A nanobody against a myoglobin-like protein from Gigantopelta aegis

The nanobody covered a largely helical surface of the myoglobin-like protein from Gigantopelta aegis, where small and hydrophobic side chains sit among polar and charged ones. All structures and binding effects described here were computed, and however plausible, none was measured.

Target sequence: MCETIKADWNNKIAKDLQGHGTAIFVNFLIANPDEQKKFTKFATVAADGLPGNSQLQAHALVVMKKLGEIINAPDINAATKDLAASHKTMNVLVPNFKKLFVVIVDYVVAKAGADRGTWTAALDAIAVAIGSQQG

Starting nanobody sequence: QVQLVETGGGLVQPGGSLKLSCAASGSTSSIRSMGWYRQAPGKQRELVATMLRSGRINSEDSVKGRFTISRDNAKNTVYLQMNSLKPEDTAVYYCNAVAYLKLYFIYWGQGTQVTVSS

Co-folded model of the target and the binder:
């Protein structure tokens, strides 16, 4: 990833991965309520209970750690290989990842003053890498 | 932007009481809920109690009847009254706020240590 993306991530977002991840996931599920059903451990949690839900918080942290690994990796295809394979078996494909990525871009623009165009391009590259490995 | 400052932690004997305070500042009109989490050594951070803007309270079963969350809206402050404290209540207690301004944001205080020990 370009140095601007790495700097935004490492200097701003990575300081509180669980907090930012939780907020991102809350915004994601509120914007995409049908996606919540895929997370069996918090599928029925009401919207006002999502920020405090410990399973959501734990899952969001896992997602944020993986995203940070991809952002900082020298080879995006290598970094996304296992993610692409595991999510294919769950029928989580490029359109599903893009729903989350839109929310991530909105969040980092608002919270970290990140450049929208730069972040959109970076997450699109991740989506392309995932899609090419899902066949 | 919301800032949260906790006070009221300390060392107390089993059966004792403490009252935690958390004062919010900044964009406080955007706050939709405030509350308390705790994290004991080697454990995940867990919900203790939250209060929504409506006044609805959510609290963990293990603290019901012993811990009471309350608020002072004029001061943008939430309190946690902790009674009948047990050694297993020993943890860092974190204030939490959920705010909404076009997007949801979650804010944490720096934490205050509560130690229940003889």
């Amino acid at each position: 990833m370009c140095e601007t993306i790495k700097a935004d991530w490492n200097n701003k977002i990575a300081k509180d991965l669980q907090g930012h991840g939780t907020a991102i996931f809350v915004n994601f599920l509120i914007a995409n309520p049908d996606e919540q059903k895929k997370f069996t451990k918090f599928a029925t949690v009401a919207a006002d209970g999502l920020p405090g839900n410990s399973q959501l918080q734990a899952h969001a942290l896992v997602v944020m750690k993986k995203l940070g690994e991809i952002i900082n990796a020298p080879d995006i295809n290598a970094a996304t290989k296992d993610l692409a394979a595991s999510h294919k078996t769950m029928n989580v494909l490029v359109p599903n990842f893009k729903k989350l990525f839109v929310v991530i871009v909105d969040y980092v623009v608002a919270k970290a003053g990140a450049d929208r165009g730069t972040w959109t391009a970076a997450l699109d590259a991740i989506a392309v890498a995932i899609g090419s490995q899902q066949g | 932007q919301v800032q949260l400052v906790e006070t009221g932690g300390g060392l107390v004997q089993p059966g004792g009481s403490l009252k935690l305070s958390c004062a919010a500042s900044g964009s406080t009109s955007s706050i939709r809920s405030m509350g308390w989490y705790r994290q004991a050594p080697g454990k995940q951070r867990e919900l203790v109690a939250t209060m929504l803007r409506s006044g609805r309270i959510n609290s963990e079963d293990s603290v019901k009847g012993r811990f009471t969350i309350s608020r002072d809206n004029a001061k943008n402050t939430v309190y946690l009254q902790m009674n009948s404290l047990k050694p297993e209540d020993t943890a860092v207690y974190y204030c939490n706020a959920v705010a909404y301004l076009k997007l949801y944001f979650i804010y944490w205080g720096q934490g205050t240590q509560v130690t229940v020990s003889s």

Numbering runs sequentially along each chain, without an antibody scheme. At the start, the binder's CDR3 made most of the contacts. Its Val98 lay against target Pro51, Leu103 against Asn27 and Asp106, Phe105 against Tyr107 and Lys111, and Ile106 against Thr22 and Ala23. Binder Tyr104 covered target Val26, Asn27 and Ile30, with a backbone hydrogen bond to Asn27. From CDR2, Leu52 touched target Asp48 and Arg56 formed a salt bridge with it. The starting design served as the first lead.

In round 1, L103Q was expected to improve binding. Leucine had rested against target Asn27 and Asp106, whereas glutamine hydrogen-bonded to Asn27 and the Asp106 backbone and also reached target Tyr107. An amide plausibly suited these polar neighbours, although binder Tyr104 lost touch with target Ile30. The variant became the current lead.

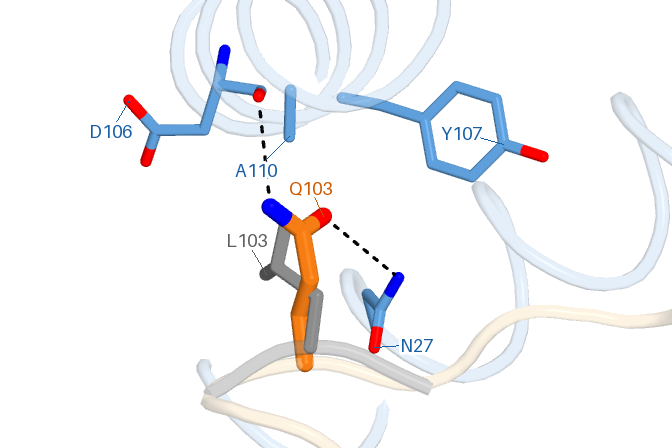
L103Q beside target Asn27, Asp106, Tyr107 and Ala110, with the old side chain gray, the new one orange and target residues blue. Each close-up shows one of several predicted models, with close polar atoms joined by dashes; a bond that most other predictions lack is treated as absent in the text.

Following Y104L in round 2, the modelled complex was much less stable. The tyrosine had lain against target Val26 and Asn27, but the leucine variant could not be placed reliably. Losing the broad ring may have left this CDR3 with too little support, and the edit was dropped.

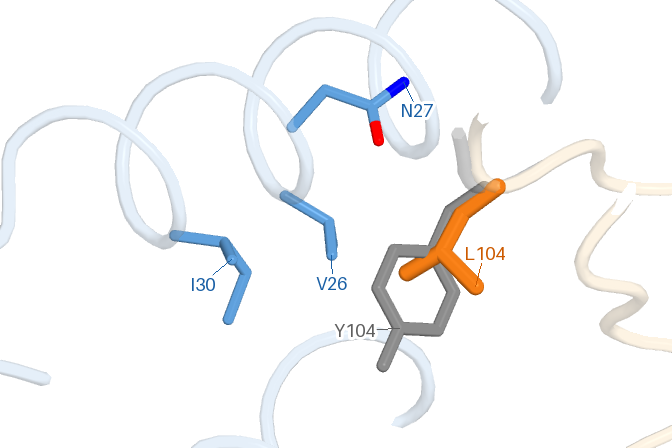
Y104L overlaid on the earlier design's pose, near target Val26, Asn27 and Ile30.

Relative to the current lead, F105D in round 3 made the predicted interaction far weaker. Binder Phe105 had nestled against target Tyr107, Ala110 and Lys111, and with aspartate no dependable binding mode emerged. A short, charged side chain probably could not replace a ring against that largely nonpolar surface, even with a lysine nearby.

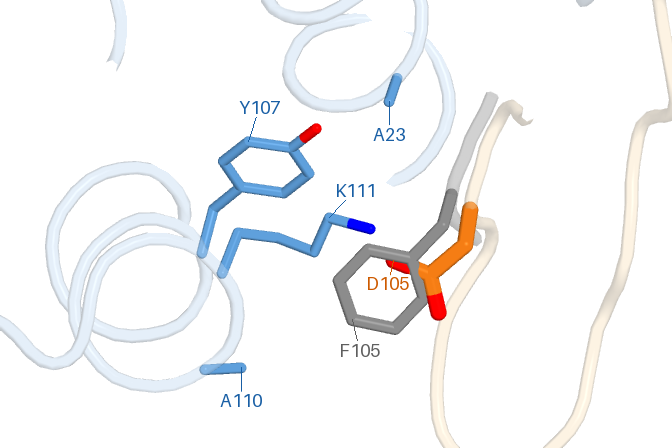
F105D with target Ala23, Tyr107, Ala110 and Lys111.

In round 4, the V98L/F105T/Y107E variant was probably a much weaker binder than the current lead. It altered the valine on target Pro51, the Phe105 ring, and binder Tyr107, which only grazed target Lys111. Its position on the target was uncertain. Removing Phe105 was a reasonable suspect after round 3, but the edits were not separated.

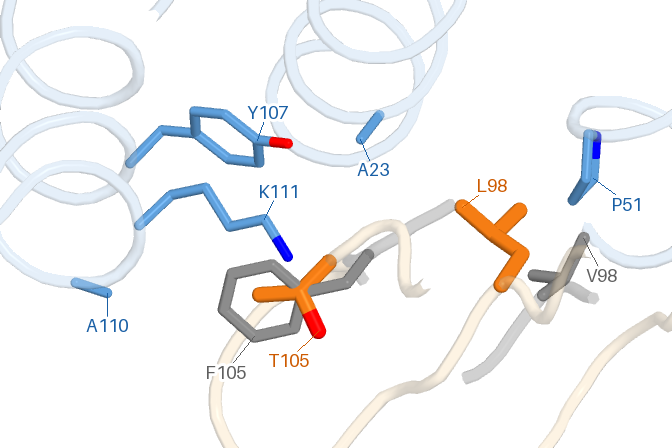
F105T and V98L with target Ala23, Pro51, Tyr107, Ala110 and Lys111.

The binder carrying I106F in round 5 showed a large loss of predicted affinity. Isoleucine had touched target Thr22 and Ala23. Phenylalanine kept Ala23, gave up Thr22 and reached Pro51, while binder Tyr104 regained target Ile30. These contacts did not explain so large a loss, though a rigid ring may have fitted poorly against the helix. The round 1 design remained the lead.

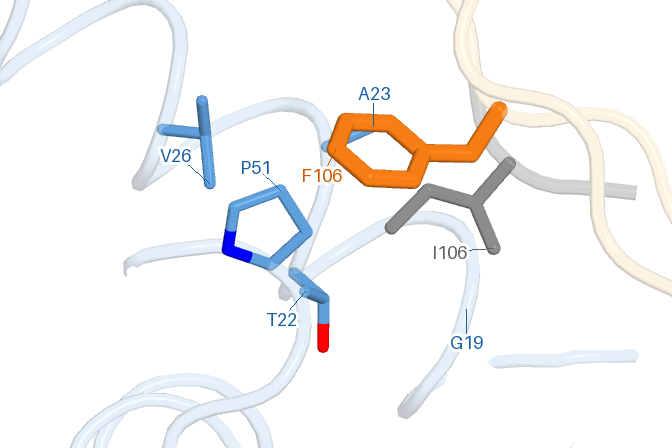
I106F with target Gly19, Thr22, Ala23, Val26 and Pro51.

In round 6, L52F/Y104L/I106M was expected to strengthen binding. Binder Phe52 touched target Asp48, as leucine had. Leu104 lay against target Ala23 instead of Val26 and Asn27, keeping the backbone hydrogen bond to Asn27, and Met106 traded Ala23 for Pro51 while holding Thr22. The framework also gained contacts: Gln44 met target Leu61, and Arg45 formed a salt bridge with Asp16 and a backbone hydrogen bond to Gln18. Binder Gln103, however, lost its bond to Asn27 and its contact with target Tyr107.

Y104L had been damaging alone, so its effect evidently depended on the accompanying edits. Leucine and a flexible methionine may have let the nanobody settle differently, but no single edit could be credited. All three were carried forward.

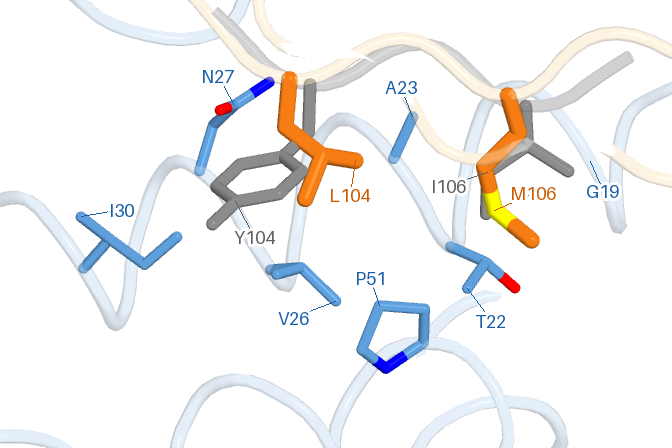
Y104L and I106M with target Gly19, Thr22, Ala23, Val26, Asn27, Ile30 and Pro51.

Following Q103L in round 7, the computed complex was much more stable. Glutamine had retained only its hydrogen bond to the target Asp106 backbone. The restored leucine rested against target Asn27 and Asp106, and binder Tyr100 gained contact with target Ile30. Glutamine's earlier advantage had perhaps depended on the Asn27 bond, and without it a nonpolar side chain fitted better. This variant became the current lead.

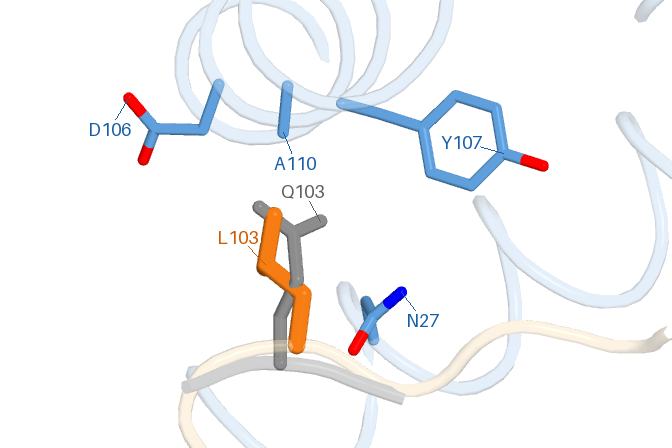
Q103L with target Asn27, Asp106, Tyr107 and Ala110.

Relative to that lead, Y100N in round 8 made the modelled interaction weaker. Binder Tyr100 had reached target Ile30, whereas asparagine made no lasting contact, and binder Leu104 shifted from target Ala23 to Val26. The shorter, polar side chain probably could not cover the hydrophobic isoleucine, and the tyrosine was kept.

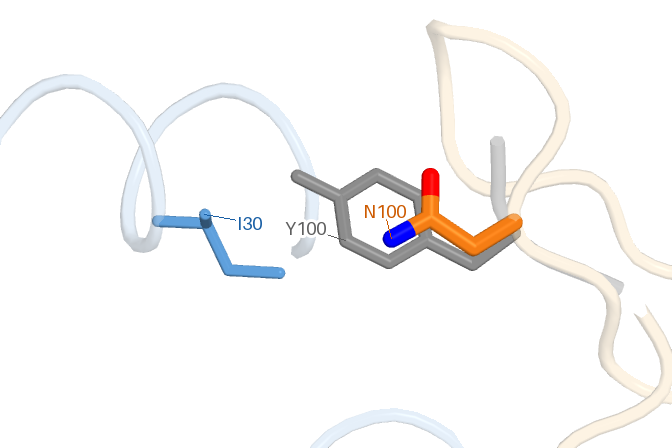
Y100N with target Ile30.

In round 9, the F52G/R56W/Y100I variant was probably a weaker binder than the current lead. Gly52 no longer reached target Asp48, and Trp56 merely brushed it where arginine had formed a salt bridge. Ile100 did not take over the contact with target Ile30, and framework Leu47 left target Gly52. Any of these losses could have contributed, and none of the edits was kept.

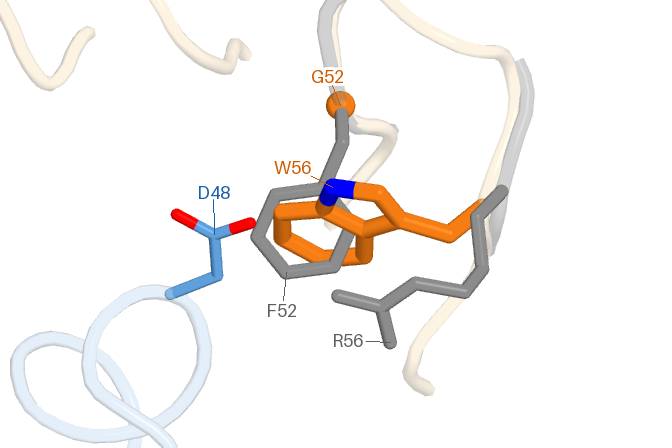
R56W and F52G with target Asp48.

The binder carrying R56S/V98L/F105W in round 10 showed a steep fall in predicted affinity. The edits removed the charge paired with target Asp48 and enlarged the side chains facing Pro51 and the Tyr107, Ala110 and Lys111 patch. No trustworthy pose resulted, so the cause stayed unclear, but an aromatic ring at position 105 was not enough to sustain this combination.

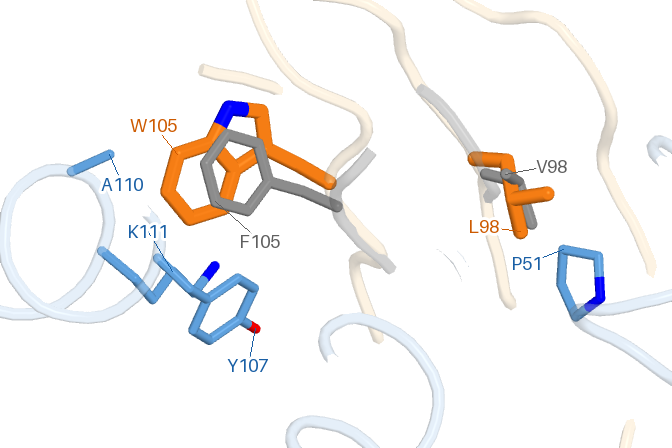
F105W and V98L overlaid on the earlier design's pose, near target Pro51, Tyr107, Ala110 and Lys111.

In round 11, L104R was expected to weaken binding greatly. Leucine had sat against target Ala23 with its backbone bonded to Asn27, and the arginine variant found no convincing placement. A long, charged side chain was probably a poor match for the nonpolar surface around target Ala23 and Val26.

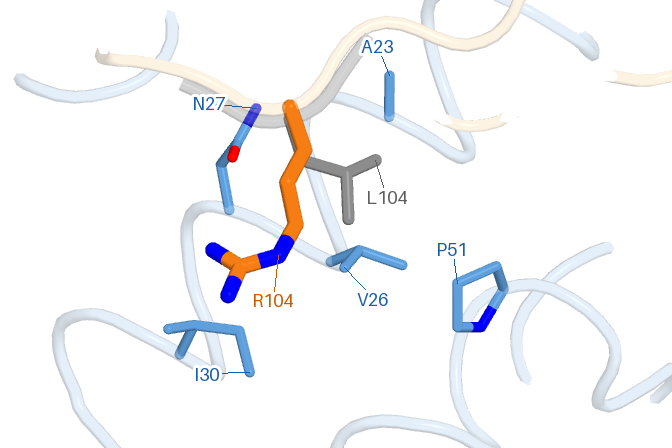
L104R with target Ala23, Val26, Asn27, Ile30 and Pro51.

Following Y107H in round 12, the modelled complex was about as stable as the current lead's. At this binder position, histidine and tyrosine both only skimmed target Lys111, though binder Leu104 added a contact with target Val26. The position appeared peripheral, and the lead stayed unchanged.

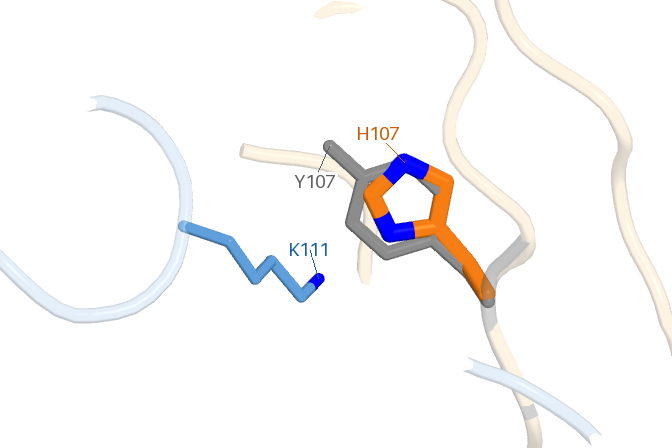
Y107H with target Lys111.

Relative to the current lead, F52G/Y100D/L104M in round 13 made the predicted interaction much weaker. Binder Gly52 and Asp100 gave up the contacts with target Asp48 and Ile30, respectively. Met104 touched target Val26 instead of Ala23 and kept the backbone bond to Asn27, while binder Met106 lost target Pro51. The result was consistent with the earlier cost of replacing Tyr100, but did not show how methionine alone would fare at 104.

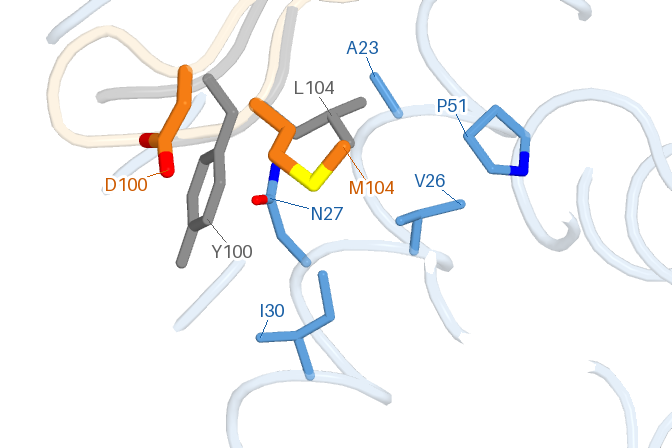
L104M and Y100D with target Ala23, Val26, Asn27, Ile30 and Pro51.

In round 14, the L103M variant was probably about as good a binder as the current lead. Methionine kept leucine's contacts with target Asn27 and Asp106 and extended to target Tyr107. Framework Tyr37 gained a hydrogen bond to the target Pro51 backbone and binder Leu104 reached Val26, but Tyr100 lost target Ile30. Gains and losses may have cancelled, and leucine was retained.

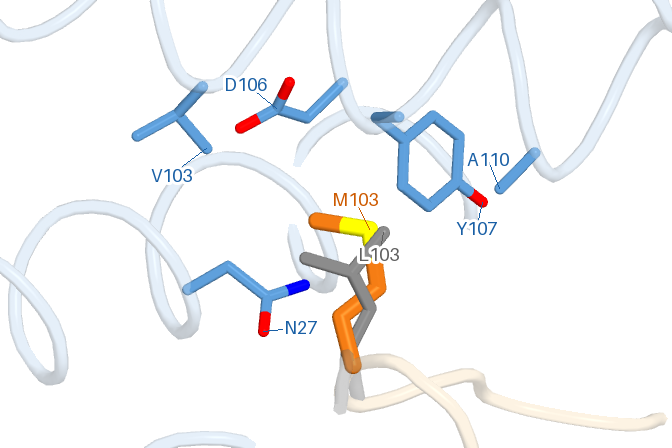
L103M with target Asn27, Val103, Asp106, Tyr107 and Ala110.

The binder carrying F52M/L104R/F105L in round 15 showed a large drop in computed affinity. It replaced the side chains facing target Asp48, Ala23 and the patch around Tyr107, and could not be positioned with any certainty. L104R had been similarly damaging alone, so little could be concluded about the other two edits.

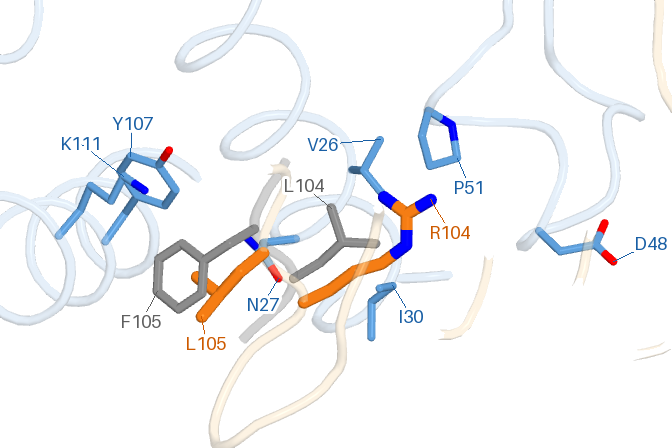
L104R and F105L overlaid on the earlier design's pose, near target Val26, Asn27, Ile30, Asp48, Pro51, Tyr107 and Lys111.

The best design was the round 7 lead, which differed from the start by L52F/Y104L/I106M. It was predicted to bind far better than the starting nanobody, and its interface was modelled with confidence.

Final nanobody sequence: QVQLVETGGGLVQPGGSLKLSCAASGSTSSIRSMGWYRQAPGKQRELVATMFRSGRINSEDSVKGRFTISRDNAKNTVYLQMNSLKPEDTAVYYCNAVAYLKLLFMYWGQGTQVTVSS

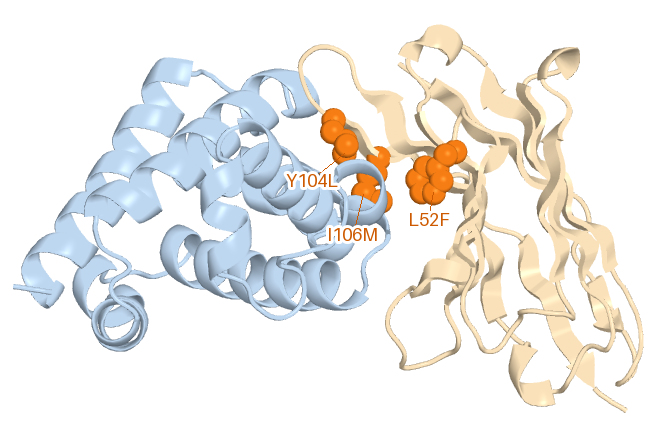
The whole final complex, with the target pale blue, the binder pale orange and side chains that differ from the start as orange spheres.

The predictions favored a largely hydrophobic CDR3 against this target. Its main supports were Phe105 against target Tyr107, Ala110 and Lys111, Tyr100 on target Ile30, and Leu104 on target Ala23 with a backbone bond to Asn27. Leu104 was favored only in the company of Phe52 and Met106, the latter spanning target Thr22 and Pro51. In that setting, position 103 did best with leucine or methionine, while binder position 107 accepted tyrosine or histidine.

Around this core, the favored design kept Val98 on target Pro51 and both Phe52 and the positively charged Arg56 at target Asp48, though none was tested alone. Its framework contributed too, with Arg45 and Trp108 engaging target Asp16, Tyr37 bonding to Gln57, and Gln44 and Leu47 touching Leu61 and Gly52. The predictions argued against aspartate at binder position 105, arginine at 104, a short polar residue at 100 and, in the one setting tried, phenylalanine at 106. They also favored judging positions 103 and 104 together with their neighbours, since the preferred residue at each changed as the surrounding binder changed.